Side-chain requirements for an antibody Fv against a bacterial DUF2442 protein

A surface that mixes charged side chains with exposed hydrocarbon poses a double chemical problem: a binder has to cover the nonpolar groups while compensating any polar group that it takes out of water. The site considered here, on a bacterial DUF2442 domain-containing protein, is such a surface, with arginine, lysine, aspartate and leucine spread over helices and loops. All structures and binding effects described below are model predictions and should not be taken as experimental findings.

The target sequence is: MSSLRAKINNVVVGRDTLNVELADGRVITAPLTWYPTLLQATAKQLRRWKPCGAGTGIHWPDLDYHLSVEGLLRGSPEAEGVTRRLLVDL

The starting binder, an antibody Fv, is: VH: EVQLVESGGGLVQPDGSLRLSCAVSGYSVSSVFRWNWIRQTPGKGLEWVASVITADVTNYNPSVKGRITISRDGSKNTFYLQMNSLRAEDTAVYYCAKDRSSARDESFDVWGQGTLVTVSS VL: DIQLTQSPSSLSASVGDRVTITCRASKSLSDDGVNYLNWYQQKPGRAPKLLIYAASKLQSGVPSRFSGSGSGTHFTLTISSLQPEDFATYYCQQYEIRPLTFGQGTKVEIK

The predicted pose of the binder on its target:
Amino acid sequence: MSSLRAKINNVVVGRDTLNVELADGRVITAPLTWYPTLLQATAKQLRRWKPCGAGTGIHWPDLDYHLSVEGLLRGSPEAEGVTRRLLVDL
Amino acid sequence: EVQLVESGGGLVQPDGSLRLSCAVSGYSVSSVFRWNWIRQTPGKGLEWVASVITADVTNYNPSVKGRITISRDGSKNTFYLQMNSLRAEDTAVYYCAKDRSSARDESFDVWGQGTLVTVSS
Amino acid sequence: DIQLTQSPSSLSASVGDRVTITCRASKSLSDDGVNYLNWYQQKPGRAPKLLIYAASKLQSGVPSRFSGSGSGTHFTLTISSLQPEDFATYYCQQYEIRPLTFGQGTKVEIK
Repeated sequence: MSSLRAKINNVVVGRDTLNVELADGRVITAPLTWYPTLLQATAKQLRRWKPCGAGTGIHWPDLDYHLSVEGLLRGSPEAEGVTRRLLVDL
Repeated sequence: EVQLVESGGGLVQPDGSLRLSCAVSGYSVSSVFRWNWIRQTPGKGLEWVASVITADVTNYNPSVKGRITISRDGSKNTFYLQMNSLRAEDTAVYYCAKDRSSARDESFDVWGQGTLVTVSS
Repeated sequence: DIQLTQSPSSLSASVGDRVTITCRASKSLSDDGVNYLNWYQQKPGRAPKLLIYAASKLQSGVPSRFSGSGSGTHFTLTISSLQPEDFATYYCQQYEIRPLTFGQGTKVEIK
């Protein structure tokens, strides 16, 4: 449970990946295909993120979009259901 | 080395439909690039029409939303523009284009040669 | 939508001249030191070719006589020594917000 609540040091949205650096030294890399809201966003919108949830979440205000460290570690895509199961199974 | 080639243009009657194709070579259309259609007329100049990216995430110019659909087919290494309910103002040269590879910039670094769509009265 | 207005609409210049083209945006294209503005060259009968991205960064394979500058709502493209092959129409394009929009173009003719 404590590893699921590690604080975020940095977020980089690359061409095909979301990269989240945690304060405990881990780096989470997830495919951007899991997050259609981030895929469709402009470069400006993606650069304008901030920590939320006492540093355990990411907020993109221009997108009104949030992700959590817990969700990233669990591999929870933006869209639940069939898409989530397929991405997790990969 | 990446090349884009448009096809499917031609003369079409008002309220008709047309599907444009952009064949991609030297790179996979399934890559995490934005694949785009831009059109050009003497009156309006260059106008961004639509974009598609992986997971079939799409963006449309509001001016064409509801009448135009962008899609891609990885098995044919091709992406498409389906145009319905065509009007005279849709007459243009249609270019397909790719975003730059190094960042999520909407900077179009590779273009096709264009295909002319004419909507007759 | 962000409207881009280029000036002049056309110009005539001689080989070797310095040419400056202006693009003005209806809203700022700058955020946190980043400028969301591209420049393209289009020769008759051909597709546009990317010259400059992020207002000032030269695209690979583009001659160094092309340069871009500016911020906020005011941007320029400069050709330091005009060559015969630079006879073309030039467009600015913004990507600060969708829909993506282009300037109306500046036609450069050689005297």

Binder residues carry the prefix HC or LC for the heavy or light chain, and residues without a prefix belong to the target. Numbering is sequential along each chain and follows no antibody scheme. In the starting design, which is the first lead, CDR-H1 lies against Arg15 and Asp16, CDR-H2 covers Thr33, Pro36, Leu39 and Gln40, and CDR-H3 reaches Gly14, Leu39 and Leu46. The light chain meets the stretch from Gln40 to Arg48.

The first trial makes the replacement HC p.Arg104Glu in CDR-H3, and the predicted verdict is a greatly improved binder. The arginine lies against Gly14, Leu39 and Leu46 and hydrogen-bonds to the Leu39 backbone, whereas the glutamate only grazes Ala43. Elsewhere, hydrogen bonds appear from HC Tyr27 to Arg15, from the HC Thr58 backbone to Gln40 and from HC Glu106 to the Ala43 backbone, while HC Val32 and HC Thr54 give up some packing. Since the glutamate itself touches so little, the gain may come from this wider resettling. The variant becomes the current lead.

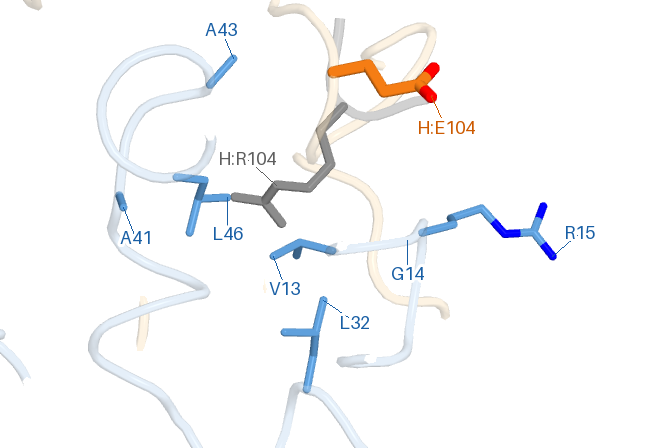
HC p.Arg104Glu near Gly14, Ala43 and Leu46, with the old side chain in gray, the new one in orange and target residues in blue. In every panel, a dashed line is a polar contact in that particular model; the text goes by what most predictions agree on, which may be fewer bonds.

With HC p.Ala103Leu, at the adjacent position, predicted binding goes up. The alanine touches Val13, while the longer leucine reaches Leu39 and Leu46, and burying these nonpolar side chains together plausibly accounts for the improvement. HC Val32 also gains contact with Leu32 and a backbone hydrogen bond to Asp16, and HC Glu104 meets Arg47, although HC Val57 leaves Pro36. The replacement is carried forward.

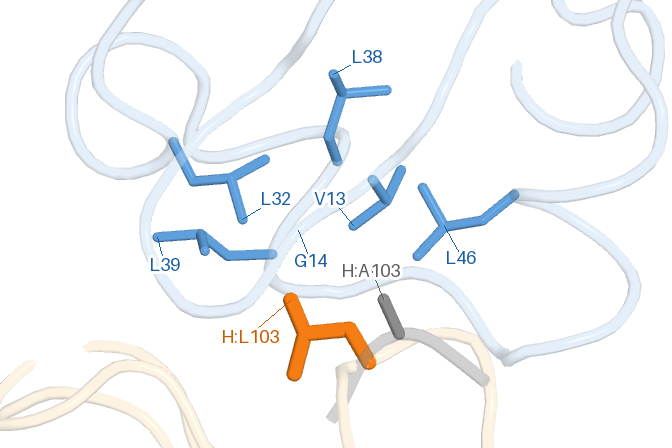
HC p.Ala103Leu, shown with Val13, Leu39 and Leu46.

As a result of HC p.Val57His in CDR-H2, modelled affinity is neither gained nor lost. The histidine keeps the valine's contacts with Leu39 and Gln40 and extends to Pro36, while HC Glu104 trades its Leu46 contact for a hydrogen bond to the Val13 backbone. The extra reach brings no net benefit, and valine stays.

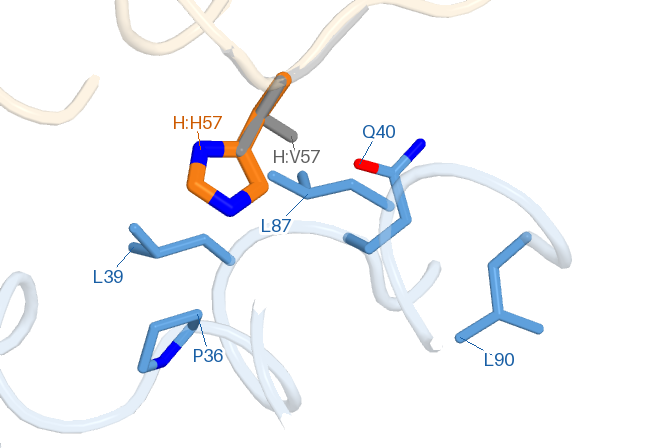
HC p.Val57His beside Pro36, Leu39 and Gln40.

As far as predicted binding goes, HC p.Val57Gln is neutral. Glutamine rests on Leu39 and Gln40 as valine does and adds a hydrogen bond to Gln40. Such a bond may merely repay the cost of taking both amides away from water. The current lead is unchanged.

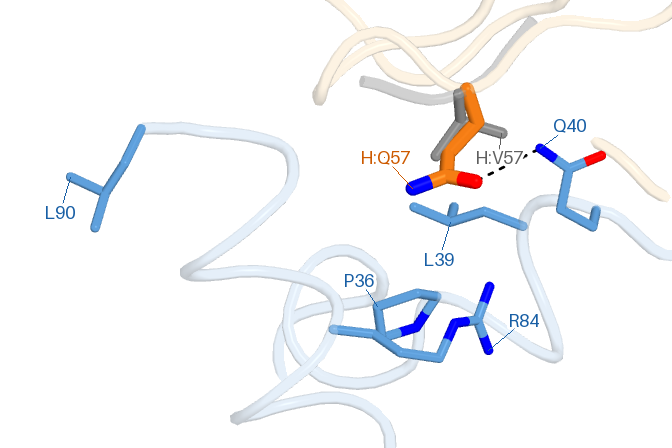
HC p.Val57Gln, shown with Pro36, Leu39 and Gln40.

For HC p.Val57Ile, the computed effect on binding is neutral. The additional carbon brings Pro36 within reach alongside Leu39 and Gln40. Aromatic, polar and aliphatic side chains thus fare alike, which suggests a permissive position, and valine is retained.

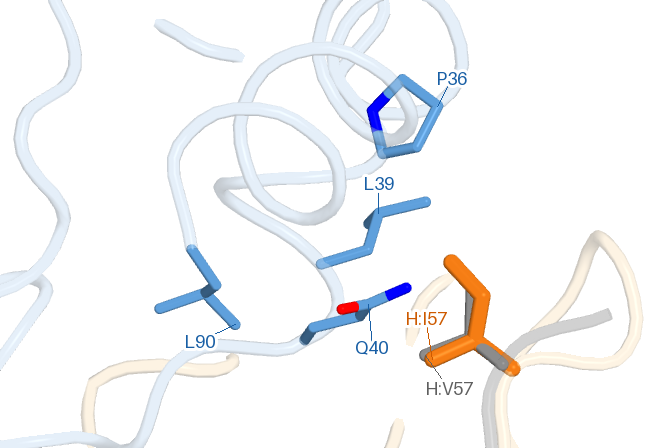
HC p.Val57Ile near Pro36, Leu39 and Gln40.

The trial of HC p.Glu104Arg, which restores the starting residue, yields a binder predicted to be equivalent to the current lead. By now the glutamate lies against Val13, Leu46 and Arg47, with a backbone hydrogen bond to Arg47. The arginine instead bonds to the backbone of Val13 and Gly14, and HC Ser102 engages Arg15, while packing is lost between HC Glu106 and Ala43 and between LC Tyr36 and Arg47. The large effect of the first trial therefore seems to depend on context more than on charge: with HC Leu103 present, arginine finds a different and equally serviceable arrangement. Glutamate is kept.

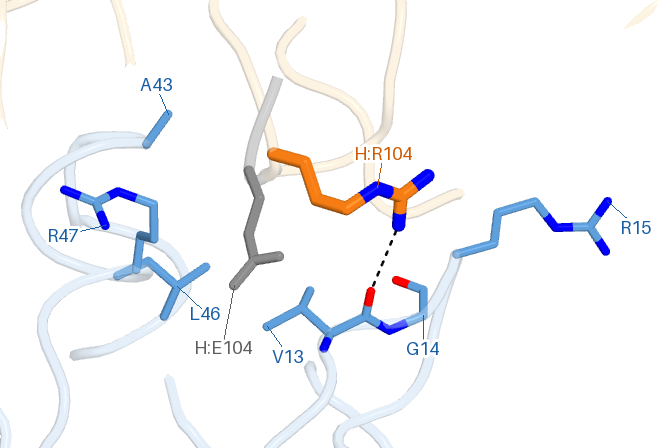
HC p.Glu104Arg among Val13, Gly14, Leu46 and Arg47.

With LC p.Tyr36Leu in CDR-L1, predicted binding goes down. The tyrosine spans Lys44 and Arg47, but the leucine reaches only Lys44. A broad aromatic ring probably suits these long cationic side chains better, though the Arg47 contact alone may not explain the loss, since it also lapses in the preceding trial without net cost. The tyrosine remains.

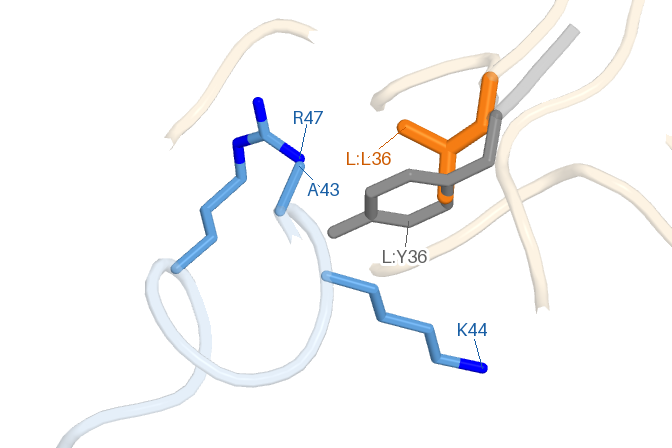
LC p.Tyr36Leu beside Ala43, Lys44 and Arg47.

As a result of HC p.Glu106Gly in CDR-H3, much of the predicted affinity is lost. The glutamate sits against Ala43 and hydrogen-bonds to its backbone, whereas the glycine variant cannot be placed reliably on the target. Removing the side chain may both release an anchor and loosen the loop, and the replacement is discarded.

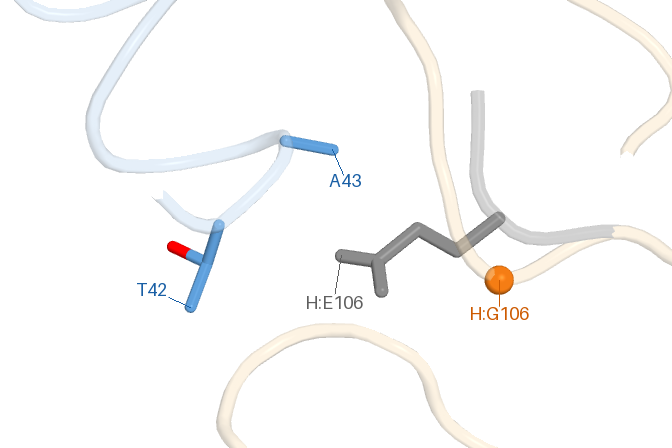
HC p.Glu106Gly laid onto the earlier design's pose, with Thr42 and Ala43.

In terms of expected binding, HC p.Val32Met in CDR-H1 is neutral. Methionine preserves the valine's backbone hydrogen bond to Asp16 and its contacts with Asp16 and Leu32, and stretches on to Thr33 and Leu39. The cost of ordering a flexible side chain may offset the added burial. The current lead keeps valine.

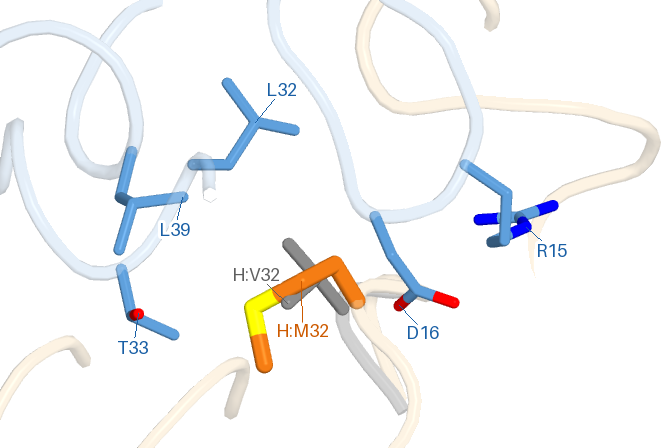
HC p.Val32Met, shown with Asp16, Leu32, Thr33 and Leu39.

The replacement LC p.Glu96Ile in CDR-L3 has a neutral effect on modelled binding. The salt bridge to Lys44 disappears, but isoleucine still lies along that lysine, and LC Tyr36 picks up Ala43. The ion pair appears dispensable as long as the packing survives. The replacement is not adopted.

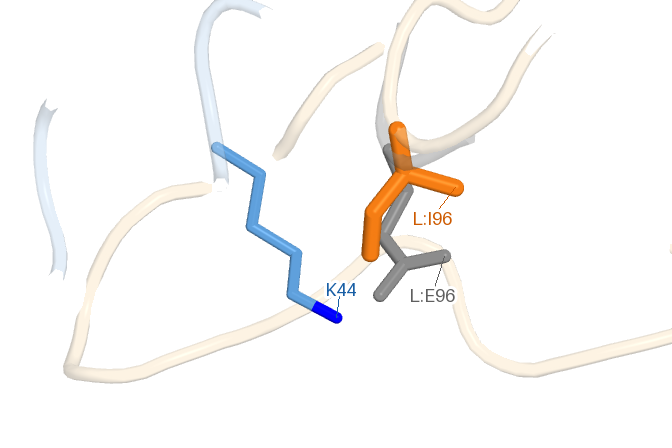
LC p.Glu96Ile beside Lys44.

For HC p.Ser31Pro in CDR-H1, the predicted verdict is an improved binder. The serine hardly reaches Asp16, whereas the proline settles against it. The backbones of HC Ser28, HC Ser30 and HC Val32 now hydrogen-bond to Arg15, at the expense of the bonds from HC Val32 to Asp16 and from HC Arg34 to Ala41. Proline restricts backbone rotation and may hold the loop in a shape that presents its carbonyls to the arginine. This variant becomes the current lead.

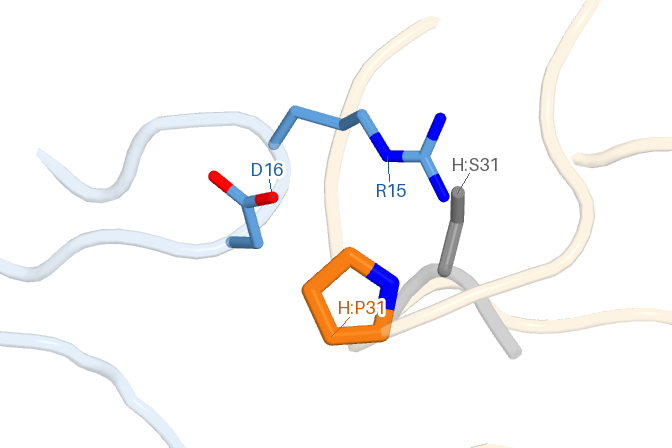
HC p.Ser31Pro near Arg15 and Asp16.

When HC p.Val57His is tried on this new background, predicted binding stays put. The histidine keeps Leu39 and exchanges Gln40 for Pro36, while HC Ser102 gains a hydrogen bond to the Val13 backbone. The position again looks tolerant, and valine stays.

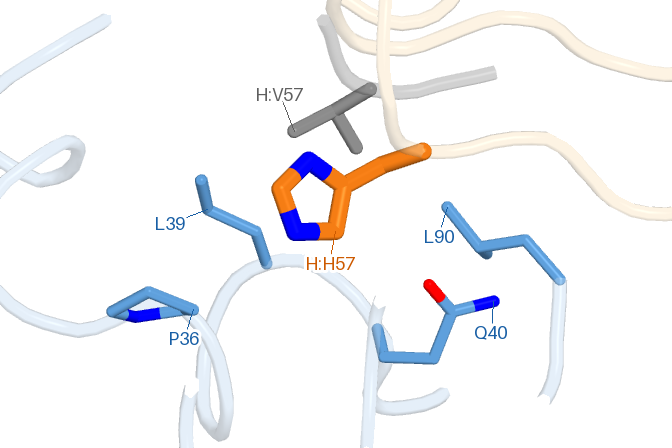
HC p.Val57His, shown with Pro36, Leu39, Gln40 and Leu90.

As a result of HC p.Glu106Lys, computed affinity is sharply reduced. In place of the glutamate's hydrogen bond and packing at Ala43, there is no dependable bound arrangement to inspect. Because a long cationic side chain fails as glycine does, the likely requirement is the carboxylate itself, which can accept a hydrogen bond from a backbone amide. Glutamate is retained.

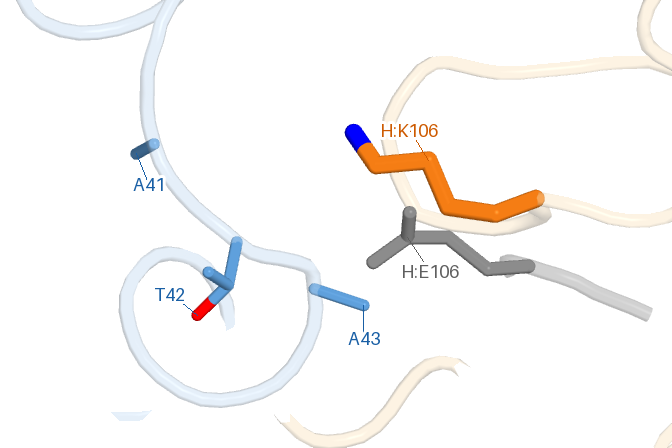
HC p.Glu106Lys near Ala41, Thr42 and Ala43.

As far as predicted binding goes, HC p.Ile53Val in CDR-H2 is neutral. The isoleucine only brushes Leu39, whereas the smaller valine makes fuller contact, and HC Arg34 recovers its bond to the Ala41 backbone. These adjustments bring no evident advantage, so the current lead stands.

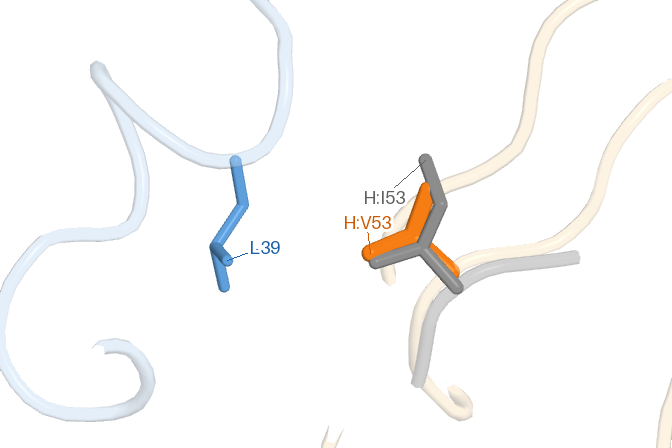
HC p.Ile53Val beside Leu39.

For HC p.Val32Ile, the modelled effect on binding is strongly unfavorable. Isoleucine adds Leu32 and Thr33 to the valine's contacts with Asp16 and Leu39, but the backbone hydrogen bond to Arg15 is lost. CDR-H3 also shifts, with HC Glu104 leaving Val13, Leu46 and Arg47 as HC Ser102 engages Arg15 and HC Leu103 meets Val13. Methionine touches the same residues without penalty in the earlier background, so size alone is an unlikely cause. Stiff, branched bulk next to HC Pro31 may be harder to accommodate. Valine is kept.

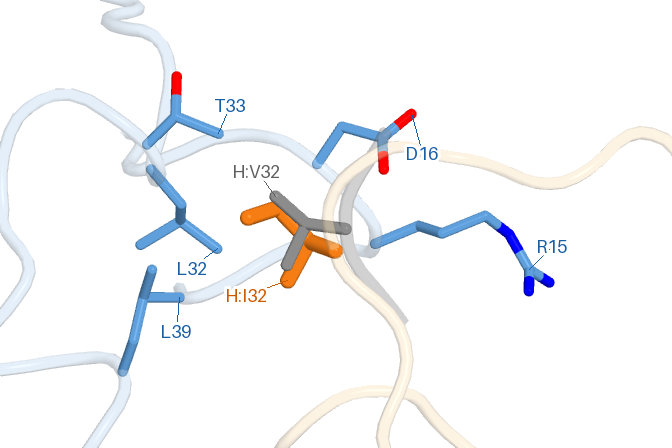
HC p.Val32Ile among Arg15, Asp16, Leu32, Thr33 and Leu39.

The trial of HC p.Phe33Glu in CDR-H1 yields a binder predicted to be impaired. The phenylalanine lies against Arg15, and the glutamate forms a salt bridge with it instead. Despite some new contacts elsewhere, Arg15 loses the packing of HC Tyr27 and the backbone bond from HC Ser30, and HC Pro31 moves from Asp16 to Thr33. An enclosure of rings and backbone groups apparently serves this arginine better than an opposite charge does, and phenylalanine remains.

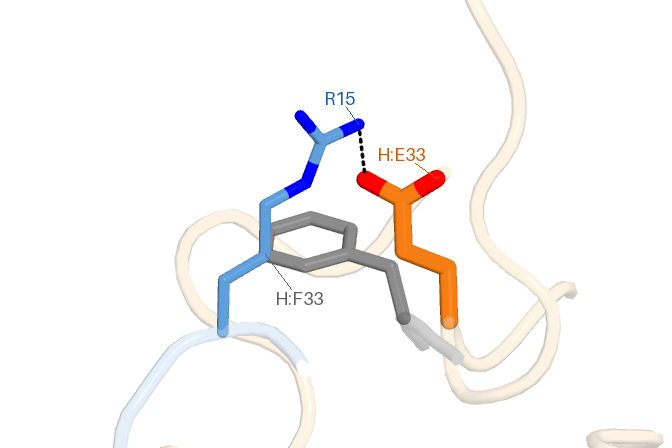
HC p.Phe33Glu beside Arg15.

With LC p.Arg98Lys in CDR-L3, predicted binding goes down steeply. The arginine hydrogen-bonds to the backbone of Gln40 and Ala41 and rests on Thr42, whereas the lysine only skims these residues. As the charge is conserved, the loss points to the planar guanidinium group, which can bridge neighboring carbonyls more readily than an amine. The replacement is discarded.

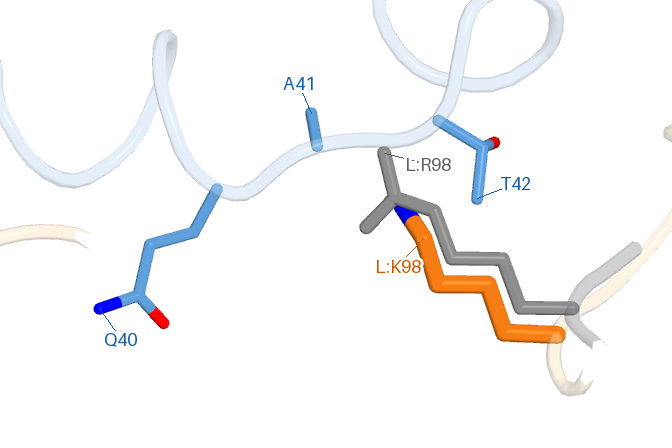
LC p.Arg98Lys, shown with Gln40, Ala41 and Thr42.

As a result of LC p.Asp31Gln in CDR-L1, affinity is predicted to fall. Glutamine keeps the aspartate's contacts with Lys44 and Arg48 but cannot form its salt bridge to Arg48. LC Asp32 takes up that pairing, apparently without making good the loss, which suggests that the placement of the charge matters. The aspartate stays.

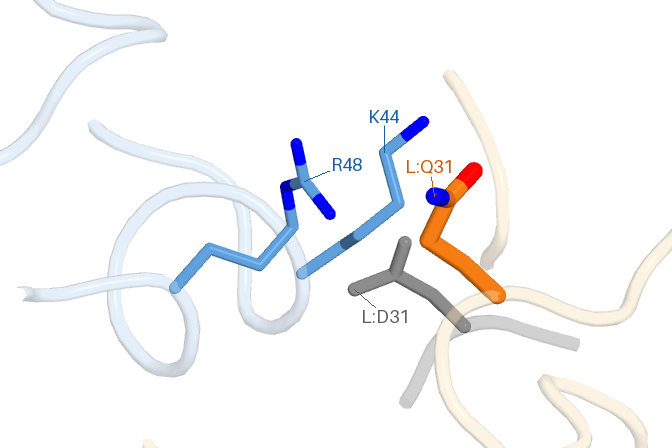
LC p.Asp31Gln near Lys44 and Arg48.

The best design overall carries HC p.Ser31Pro, HC p.Ala103Leu and HC p.Arg104Glu with an unaltered light chain. It is predicted to bind far better than the starting design, and its interface is modelled with confidence.

Its sequence is: VH: EVQLVESGGGLVQPDGSLRLSCAVSGYSVSPVFRWNWIRQTPGKGLEWVASVITADVTNYNPSVKGRITISRDGSKNTFYLQMNSLRAEDTAVYYCAKDRSSLEDESFDVWGQGTLVTVSS VL: DIQLTQSPSSLSASVGDRVTITCRASKSLSDDGVNYLNWYQQKPGRAPKLLIYAASKLQSGVPSRFSGSGSGTHFTLTISSLQPEDFATYYCQQYEIRPLTFGQGTKVEIK

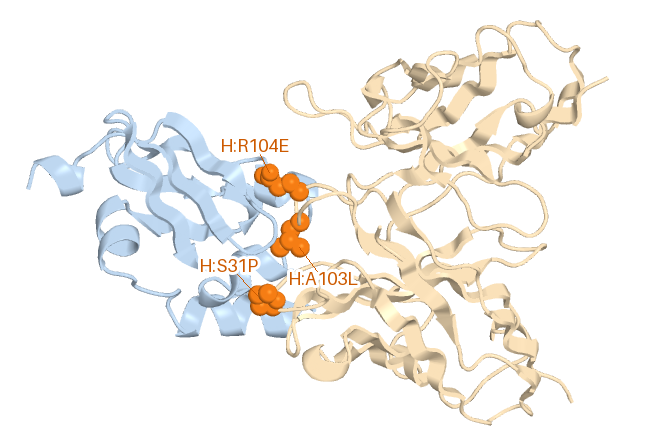
The whole final complex, with the target in pale blue, the binder in pale orange and the side chains that differ from the start as orange spheres.

Taken together, the predictions favor a binder that grips the target's backbone from Gln40 to Ala43, through a carboxylate at HC 106 and a guanidinium at LC 98. Around Arg15 and Asp16 they favor proline at HC 31, a compact valine at HC 32 and an aromatic ring at HC 33. They also favor leucine at HC 103 against Leu39, tyrosine at LC 36 across Lys44 and Arg47, and aspartate at LC 31 opposite Arg48. Glutamate at HC 104 helps greatly in the starting context, although arginine does as well once HC Leu103 is present. HC 53, HC 57 and LC 96 tolerate the replacements tried without benefiting from them.

The predictions argue against removing or reversing the charge at HC 106, neutralizing LC 31, and giving up the rings at HC 33 or LC 36, even where a salt bridge is gained. They equally disfavor lysine at LC 98 and isoleucine at HC 32, replacements that look conservative but cost hydrogen bonds involving the backbone of target or binder.